# Designing a minibinder against RsfS

A tryptophan offers its broad aromatic ring from a strand of the target, the ribosomal silencing factor RsfS from Chlorobiaceae.

Target sequence: MKSEHESNEAMVQEIEESELLAQRIAELALEKKCEVVKILDVRGLTSITDFFVIATADSERKAKASADHILDELRTEEGERPLHVEGLDSQHWILLDYVDVVVHLFLPDERRFYDLESLWSDAPTTLVG

Starting binder, 74 residues: MSEEEEEEELIEELAEEAVEYLAEEYEDYEDILLINIQKIAAEVGKEYGVNGRKLFNKIREYIEEKEEEEEEEE

Structure prediction before any mutation:
Amino acid sequence: MKSEHESNEAMVQEIEESELLAQRIAELALEKKCEVVKILDVRGLTSITDFFVIATADSERKAKASADHILDELRTEEGERPLHVEGLDSQHWILLDYVDVVVHLFLPDERRFYDLESLWSDAPTTLVG
Amino acid sequence: MSEEEEEEELIEELAEEAVEYLAEEYEDYEDILLINIQKIAAEVGKEYGVNGRKLFNKIREYIEEKEEEEEEEE
């Protein structure tokens, strides 16, 4: 039932581009079999970004492959390039800074230890997969 | 002094020390890596029993303030 097509488009326009970017990044992480992929809405909790995307990669190779996949697909689809990429040397915690979205790819031990979800526990959180 | 006021003062002190520590590793404040700010906030917050999110935000406030000061000094 799409008789109110224009109304649906207006409601979609309320969704910020940053939220759509976060959703796309989460999908790309899932394509590379990252686990426990969450989007944290940190608007109002900090000024550094709008959303965190947090995902677990079970190995250094998967973390690197997932980061590369996100980087390549976003560049191809939207011409999006990150402001910063951090953590590529150890590959235990990779951070992709897209300004309005910050991506965190963790190995399991690092995700548990730093526990960003508890640090940002007031953020509305969406489990994507 | 209340416990909340003591925590706020400790957070401010810890944030200043964290920024000084981070600044020693980087030539410019704008080069300080976000991953290291989150790491130090999580580690120090656990060690001193303060709210890590408040500590993280205070560290970012101080870094942004320093970045703005450097931008306008010349």

All structures and binding effects here are computed, not measured. Each candidate makes substitutions in the baseline, the best binder so far.

## 1. I35N

Problem: What follows when I35N puts an amide in binder helix 2?

Solution: The modelled interface deteriorates. I35 rests against target E86 and W93 and forms a backbone hydrogen bond to E86. The candidate cannot be placed reliably, but asparagine probably supplies too little nonpolar surface for the tryptophan. I35 stays.

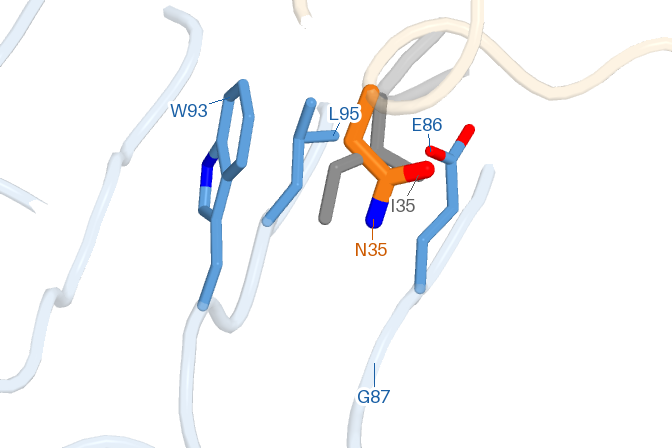
I35N near target E86, W93 and L95, with the old side chain gray, the new one orange and target residues blue. Each close-up shows one of several predicted models, with close polar atoms joined by dashes; the discussion ignores those that don't recur across predictions.

## 2. K39I

Problem: How does K39I, a branched hydrocarbon in helix 2, fare?

Solution: Computed binding goes down, so K39 stays. The lysine lies against target W93 and Y114, while the candidate's placement is uncertain. A flexible chain with a positive tip may suit those rings better than isoleucine.

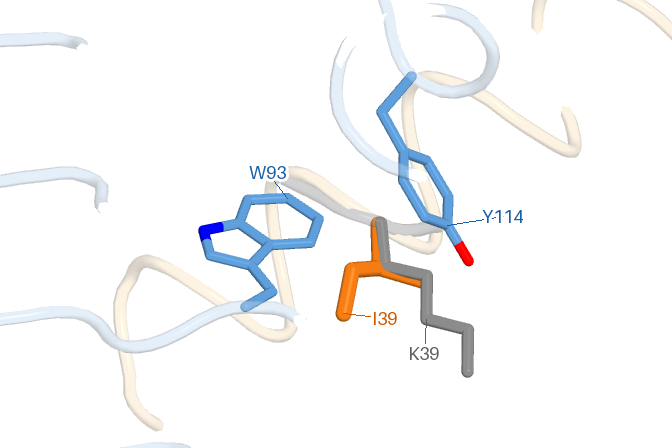
K39I, overlaid on the earlier design's pose, with target W93 and Y114.

## 3. L33T

Problem: What does L33T do in the binder loop before helix 2?

Solution: The modelled interface improves, and L33T enters the baseline. Both residues touch target E86, while binder L34 loses contact with target I48. A smaller, polar residue may be a better neighbour for glutamate, though the contacts do not explain the gain.

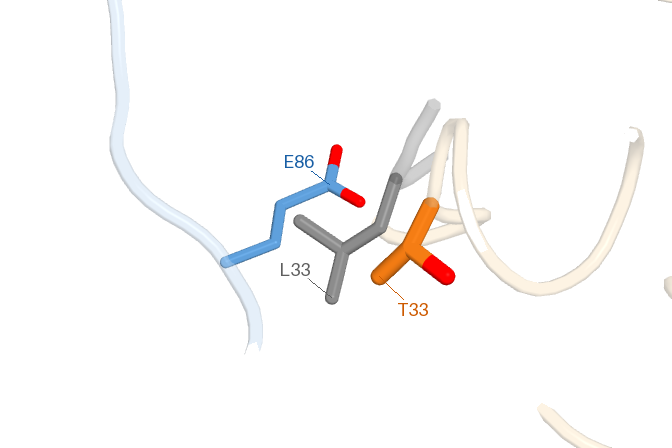
L33T beside target E86.

## 4. Q38T

Problem: Q38T shortens a polar side chain in helix 2. What happens?

Solution: Computed binding goes up, and Q38T is carried forward. Threonine meets target W93 and L116, just as glutamine does. Its compact shape and methyl group may fit this hydrophobic patch more comfortably than a long amide.

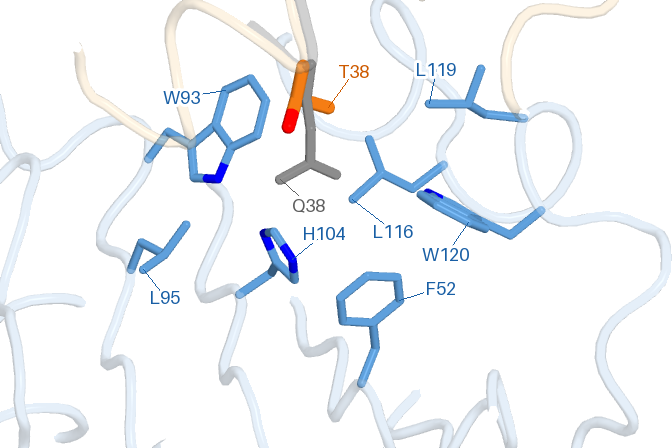
Q38T among target residues including W93, L95, L116 and W120.

## 5. K39L

Problem: How does leucine perform in K39L?

Solution: The modelled interface deteriorates sharply. Leucine still touches target W93 and Y114, but binder T38 loses target L116, and binder E43 loses both its contact with target F113 and its hydrogen bond to Y114. Lysine, which stays, may help position its neighbours through its reach or charge.

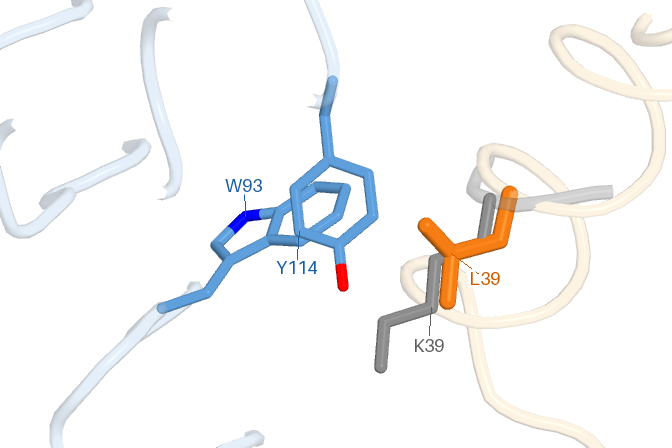
K39L with target W93 and Y114.

## 6. A42S

Problem: What comes of adding a hydroxyl to helix 2 with A42S?

Solution: Computed binding holds about steady, and A42 remains. Alanine only grazes target Y114 and L119, whereas serine hydrogen-bonds to the Y114 backbone. That bond may merely repay the cost of taking the hydroxyl out of water.

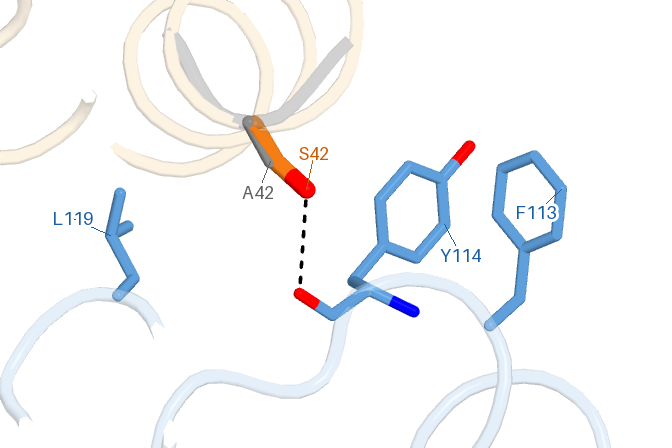
A42S near target F113, Y114 and L119.

## 7. E43K

Problem: E43K reverses a charge in helix 2. What is the effect?

Solution: The modelled interface is about as good as before, so E43 stays. Lysine keeps glutamate's contacts with target F113 and Y114 but lacks the hydrogen bond to Y114. Neither that bond nor the negative charge appears essential.

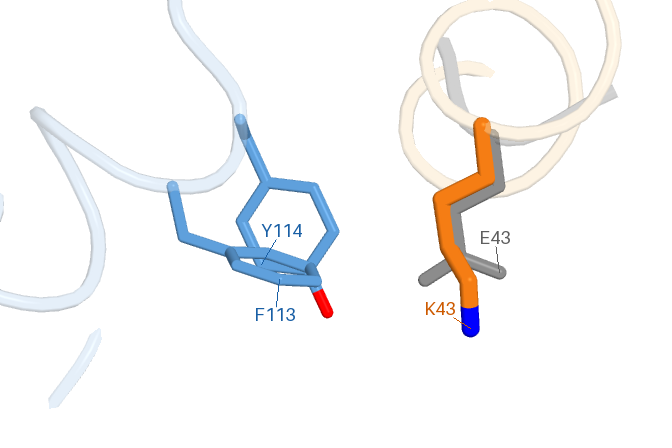
E43K beside target F113 and Y114.

## 8. R53L

Problem: How does the hydrophobic substitution R53L fare in helix 3?

Solution: Computed binding goes down steeply, and the candidate is dropped. Leucine preserves contact with target L45 and W120 but gives up arginine's salt bridge to target D122. Binder E43 also parts from target F113. Either the missing charge or leucine's shape could be responsible.

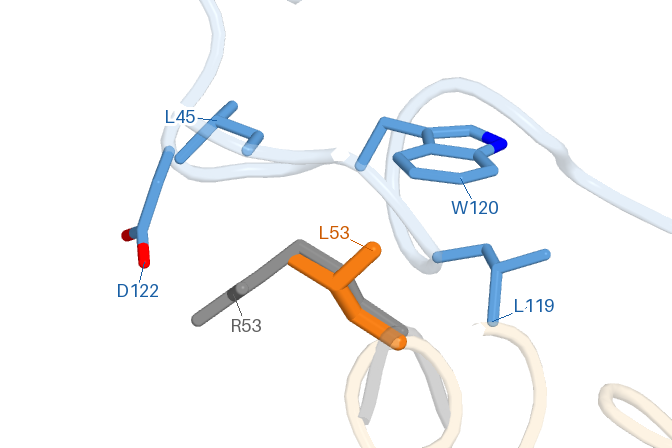
R53L with target L45, L119, W120 and D122.

## 9. R53A/R60Y

Problem: What happens when R53A/R60Y replaces two arginines in helix 3?

Solution: The modelled interface improves, and both substitutions join the baseline. Alanine touches target W120 but loses target L45 and the D122 salt bridge, so that bridge is dispensable in this combination. Tyrosine takes over arginine's contact with target I48, perhaps covering the hydrocarbon better with its ring. Neither substitution can be credited alone.

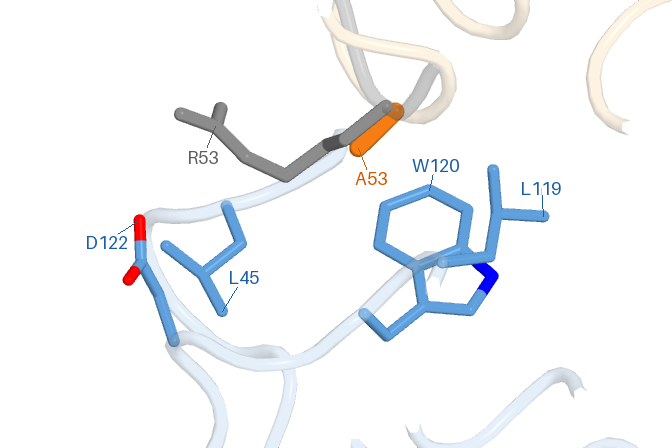
R53A with target L45, L119, W120 and D122.

## 10. G45K

Problem: G45K gives helix 2 another long side chain. What results?

Solution: Computed binding hardly moves, and glycine stays. Lysine reaches target S118 and L119, where glycine has no lasting contact. Binder A41, A42 and N51 also engage target L119, Y114 and D122, respectively. However, binder E43 loses target F113 and its hydrogen bond to Y114, so gains and losses may cancel.

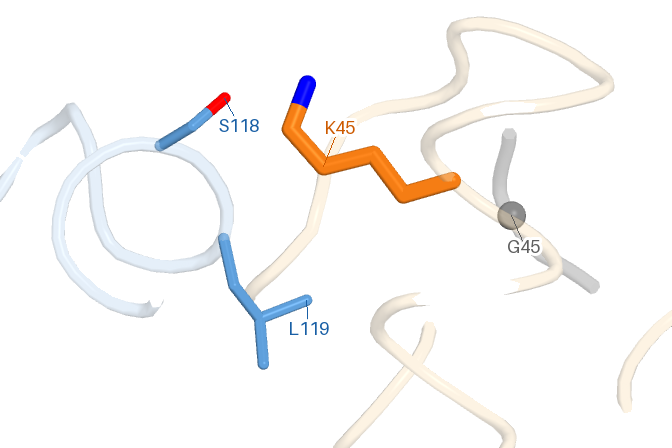
G45K near target S118 and L119.

## 11. A42S

Problem: How does A42S behave now that the baseline carries R53A/R60Y?

Solution: Computed binding is again essentially level, and alanine is retained. Serine once more exchanges a glancing contact with target Y114 and L119 for a hydrogen bond to the Y114 backbone. The helix 3 substitutions seem not to alter its value.

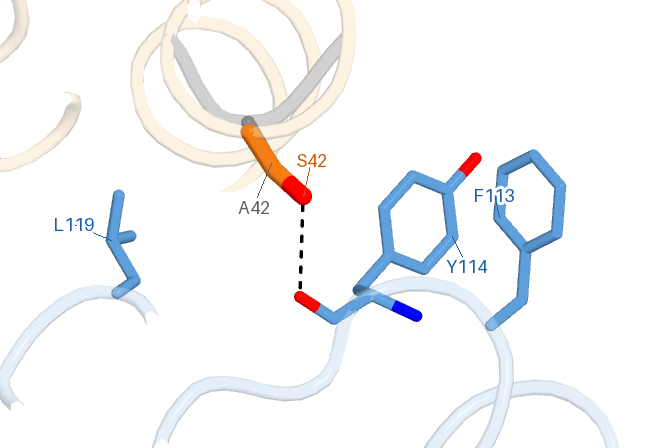
A42S beside target F113, Y114 and L119.

## 12. E43V

Problem: What does a short nonpolar side chain do in E43V?

Solution: The modelled interface neither improves nor deteriorates appreciably, and the baseline stands. Valine touches target Y114 without glutamate's hydrogen bond or its contact with target F113. Binder K46 also loses its bond to the F113 backbone, suggesting that these interactions contribute little.

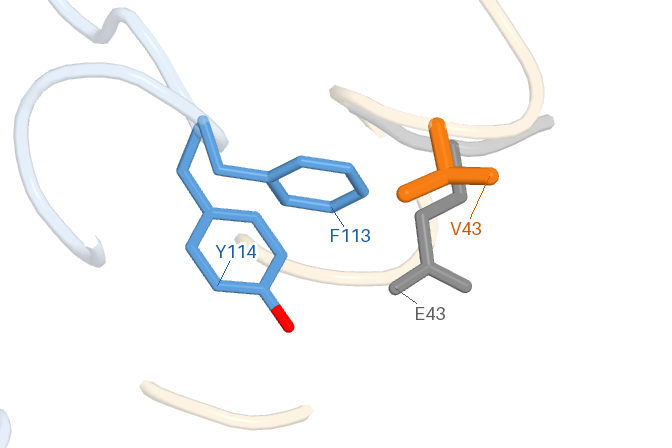
E43V with target F113 and Y114.

## 13. A42S/E43V

Problem: What does the combination A42S/E43V yield?

Solution: There is little change in computed binding, and neither substitution is kept. Serine now leans on target Y114 and bonds to its backbone, while valine touches only target F113. Contact with Y114 thus passes from binder position 43 to 42 with no evident benefit.

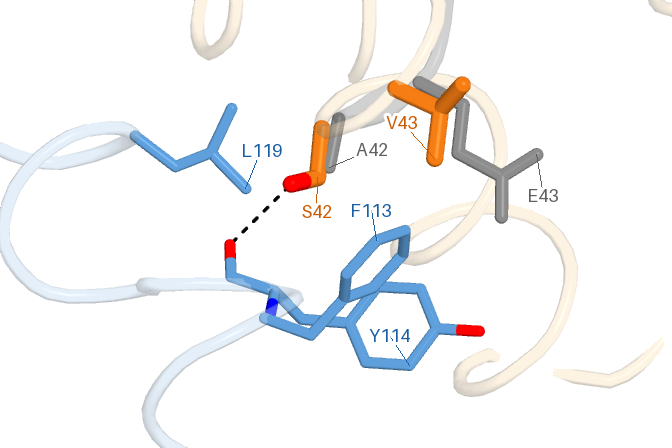
A42S/E43V near target F113, Y114 and L119.

## 14. K46E/N57D

Problem: K46E/N57D places acids in helices 2 and 3. How does it fare?

Solution: Computed binding goes down, and the pair is discarded. Glutamate loses lysine's bond to the target F113 backbone and finds no stable partner. Aspartate keeps asparagine's interactions with target T46 but loses the bond to the target L45 backbone, plausibly because it lacks a hydrogen donor. Binder T38 trades target L116 for W120, and binder E43 loses F113. The two substitutions' effects cannot be separated.

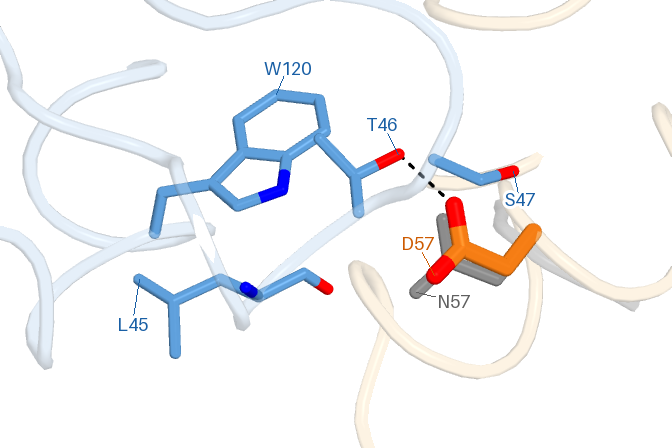
N57D with target L45, T46, S47 and W120.

## 15. T38V/Y60R

Problem: What follows when T38V/Y60R swaps a hydroxyl for a methyl and restores an arginine?

Solution: The modelled interface deteriorates greatly, so T38 and Y60 stay. Valine keeps target W93 but loses target L116. Arginine, like tyrosine, meets target I48, which binder L34 also regains. Threonine's hydroxyl, tyrosine's ring or both may matter.

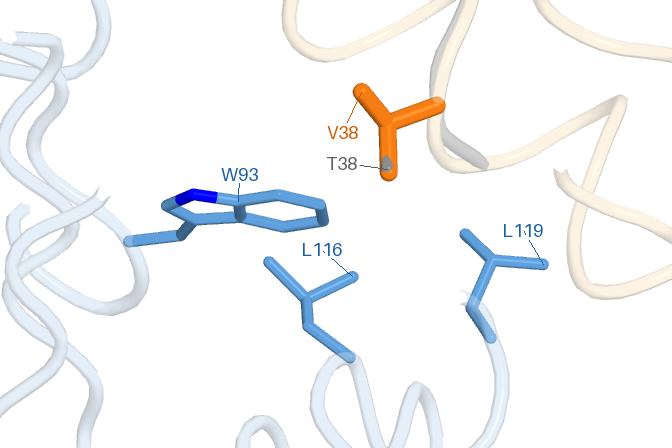
T38V near target W93, L116 and L119.

## 16. A53Q

Problem: What is the effect of a longer, polar side chain in A53Q?

Solution: Computed binding stays roughly where it was, and A53 remains. Glutamine maintains contact with target W120, reaches target L45 and hydrogen-bonds to its backbone. The cost of ordering a flexible chain may offset those additions.

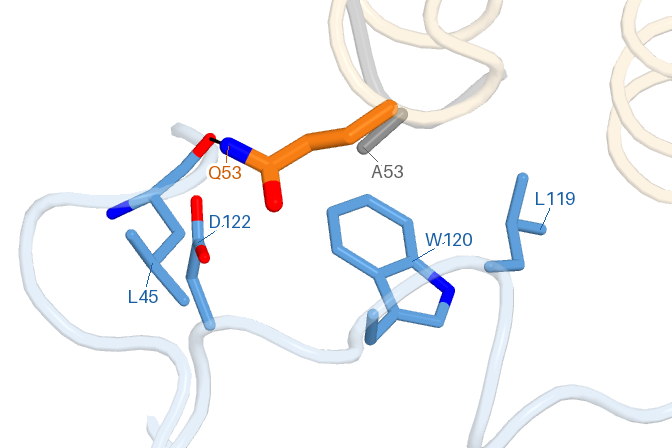
A53Q with target L45, L119, W120 and D122.

## 17. K39W/A53F

Problem: How do the two aromatic side chains of K39W/A53F perform?

Solution: Computed binding goes down by a wide margin, and the baseline stands. Tryptophan retains lysine's partners, target W93 and Y114, while phenylalanine adds target L45 and T46 to the W120 contact. Binder E43 loses its bond to Y114. Leucine fares badly at each position, so either bulky hydrophobic residue could be at fault.

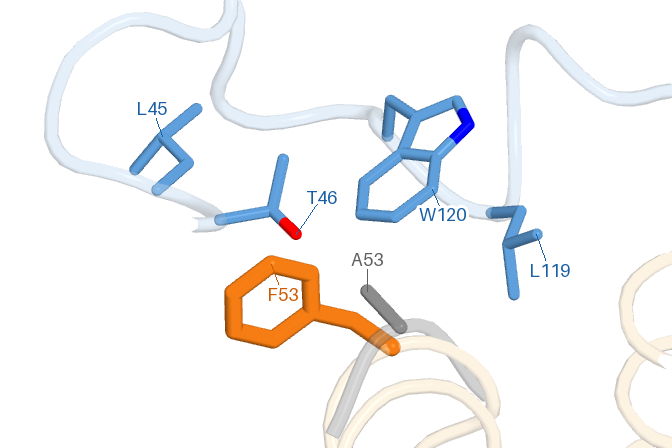
A53F among target L45, T46, L119 and W120.

## 18. A42G

Problem: What happens when A42G removes a methyl group from helix 2?

Solution: The modelled interface is of much the same quality, and A42 stays. Glycine only brushes target L119, losing alanine's light touch on target Y114, and binder E43 disengages from target F113 and Y114. This again suggests that positions 42 and 43 bear little load.

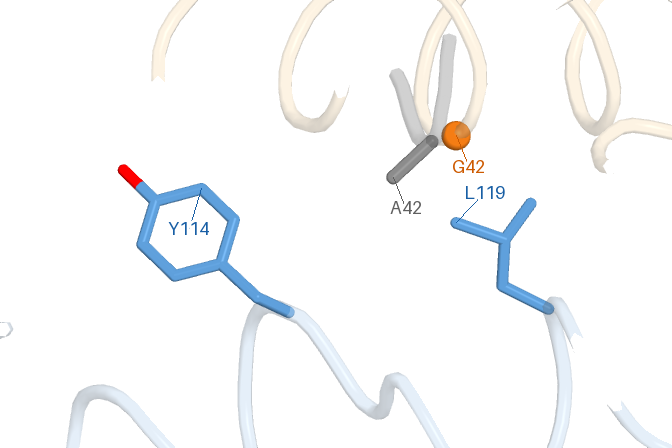
A42G near target Y114 and L119.

## What RsfS wants from a binder

The best design carries L33T/Q38T/R53A/R60Y. Its interface is confidently predicted, and its computed binding is far above that of the start.

Final sequence: MSEEEEEEELIEELAEEAVEYLAEEYEDYEDITLINITKIAAEVGKEYGVNGAKLFNKIYEYIEEKEEEEEEEE

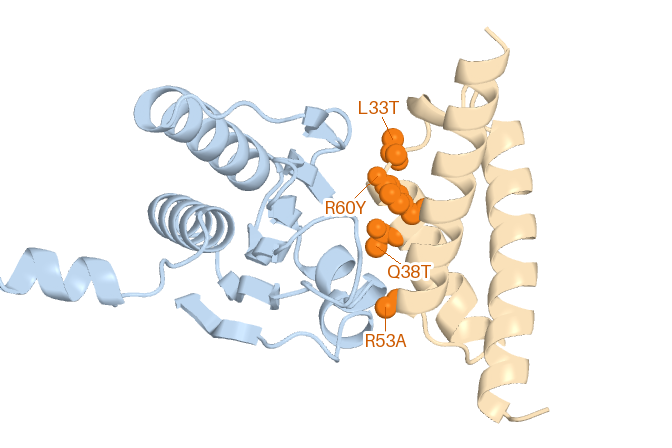
The final complex, with the target pale blue, the binder pale orange and side chains that differ from the start as orange spheres.

Along the target's strands, the predictions favor nonpolar I35 against target W93 and L95, with binder L34 and I35 making backbone hydrogen bonds to target E86. They prefer threonine at binder position 33, beside E86, and at 38, against target W93 and L116. At binder position 39, lysine against target W93 and Y114 outperforms the hydrophobic replacements tried.

Along the target's loops, the predictions favor binder A53 and Y60 as a pair, facing target W120 and I48, with glutamine also tolerated at 53. Binder F56, never varied, touches both of those target residues, and binder N57 hydrogen-bonds to target L45 and T46.

The predictions argue against asparagine at binder position 35, bulky hydrophobic residues at 39 or 53, and the pairs K46E/N57D and T38V/Y60R. Binder positions 42, 43 and 45 accept the substitutions tried, but extra contacts there bring no clear rise in computed binding.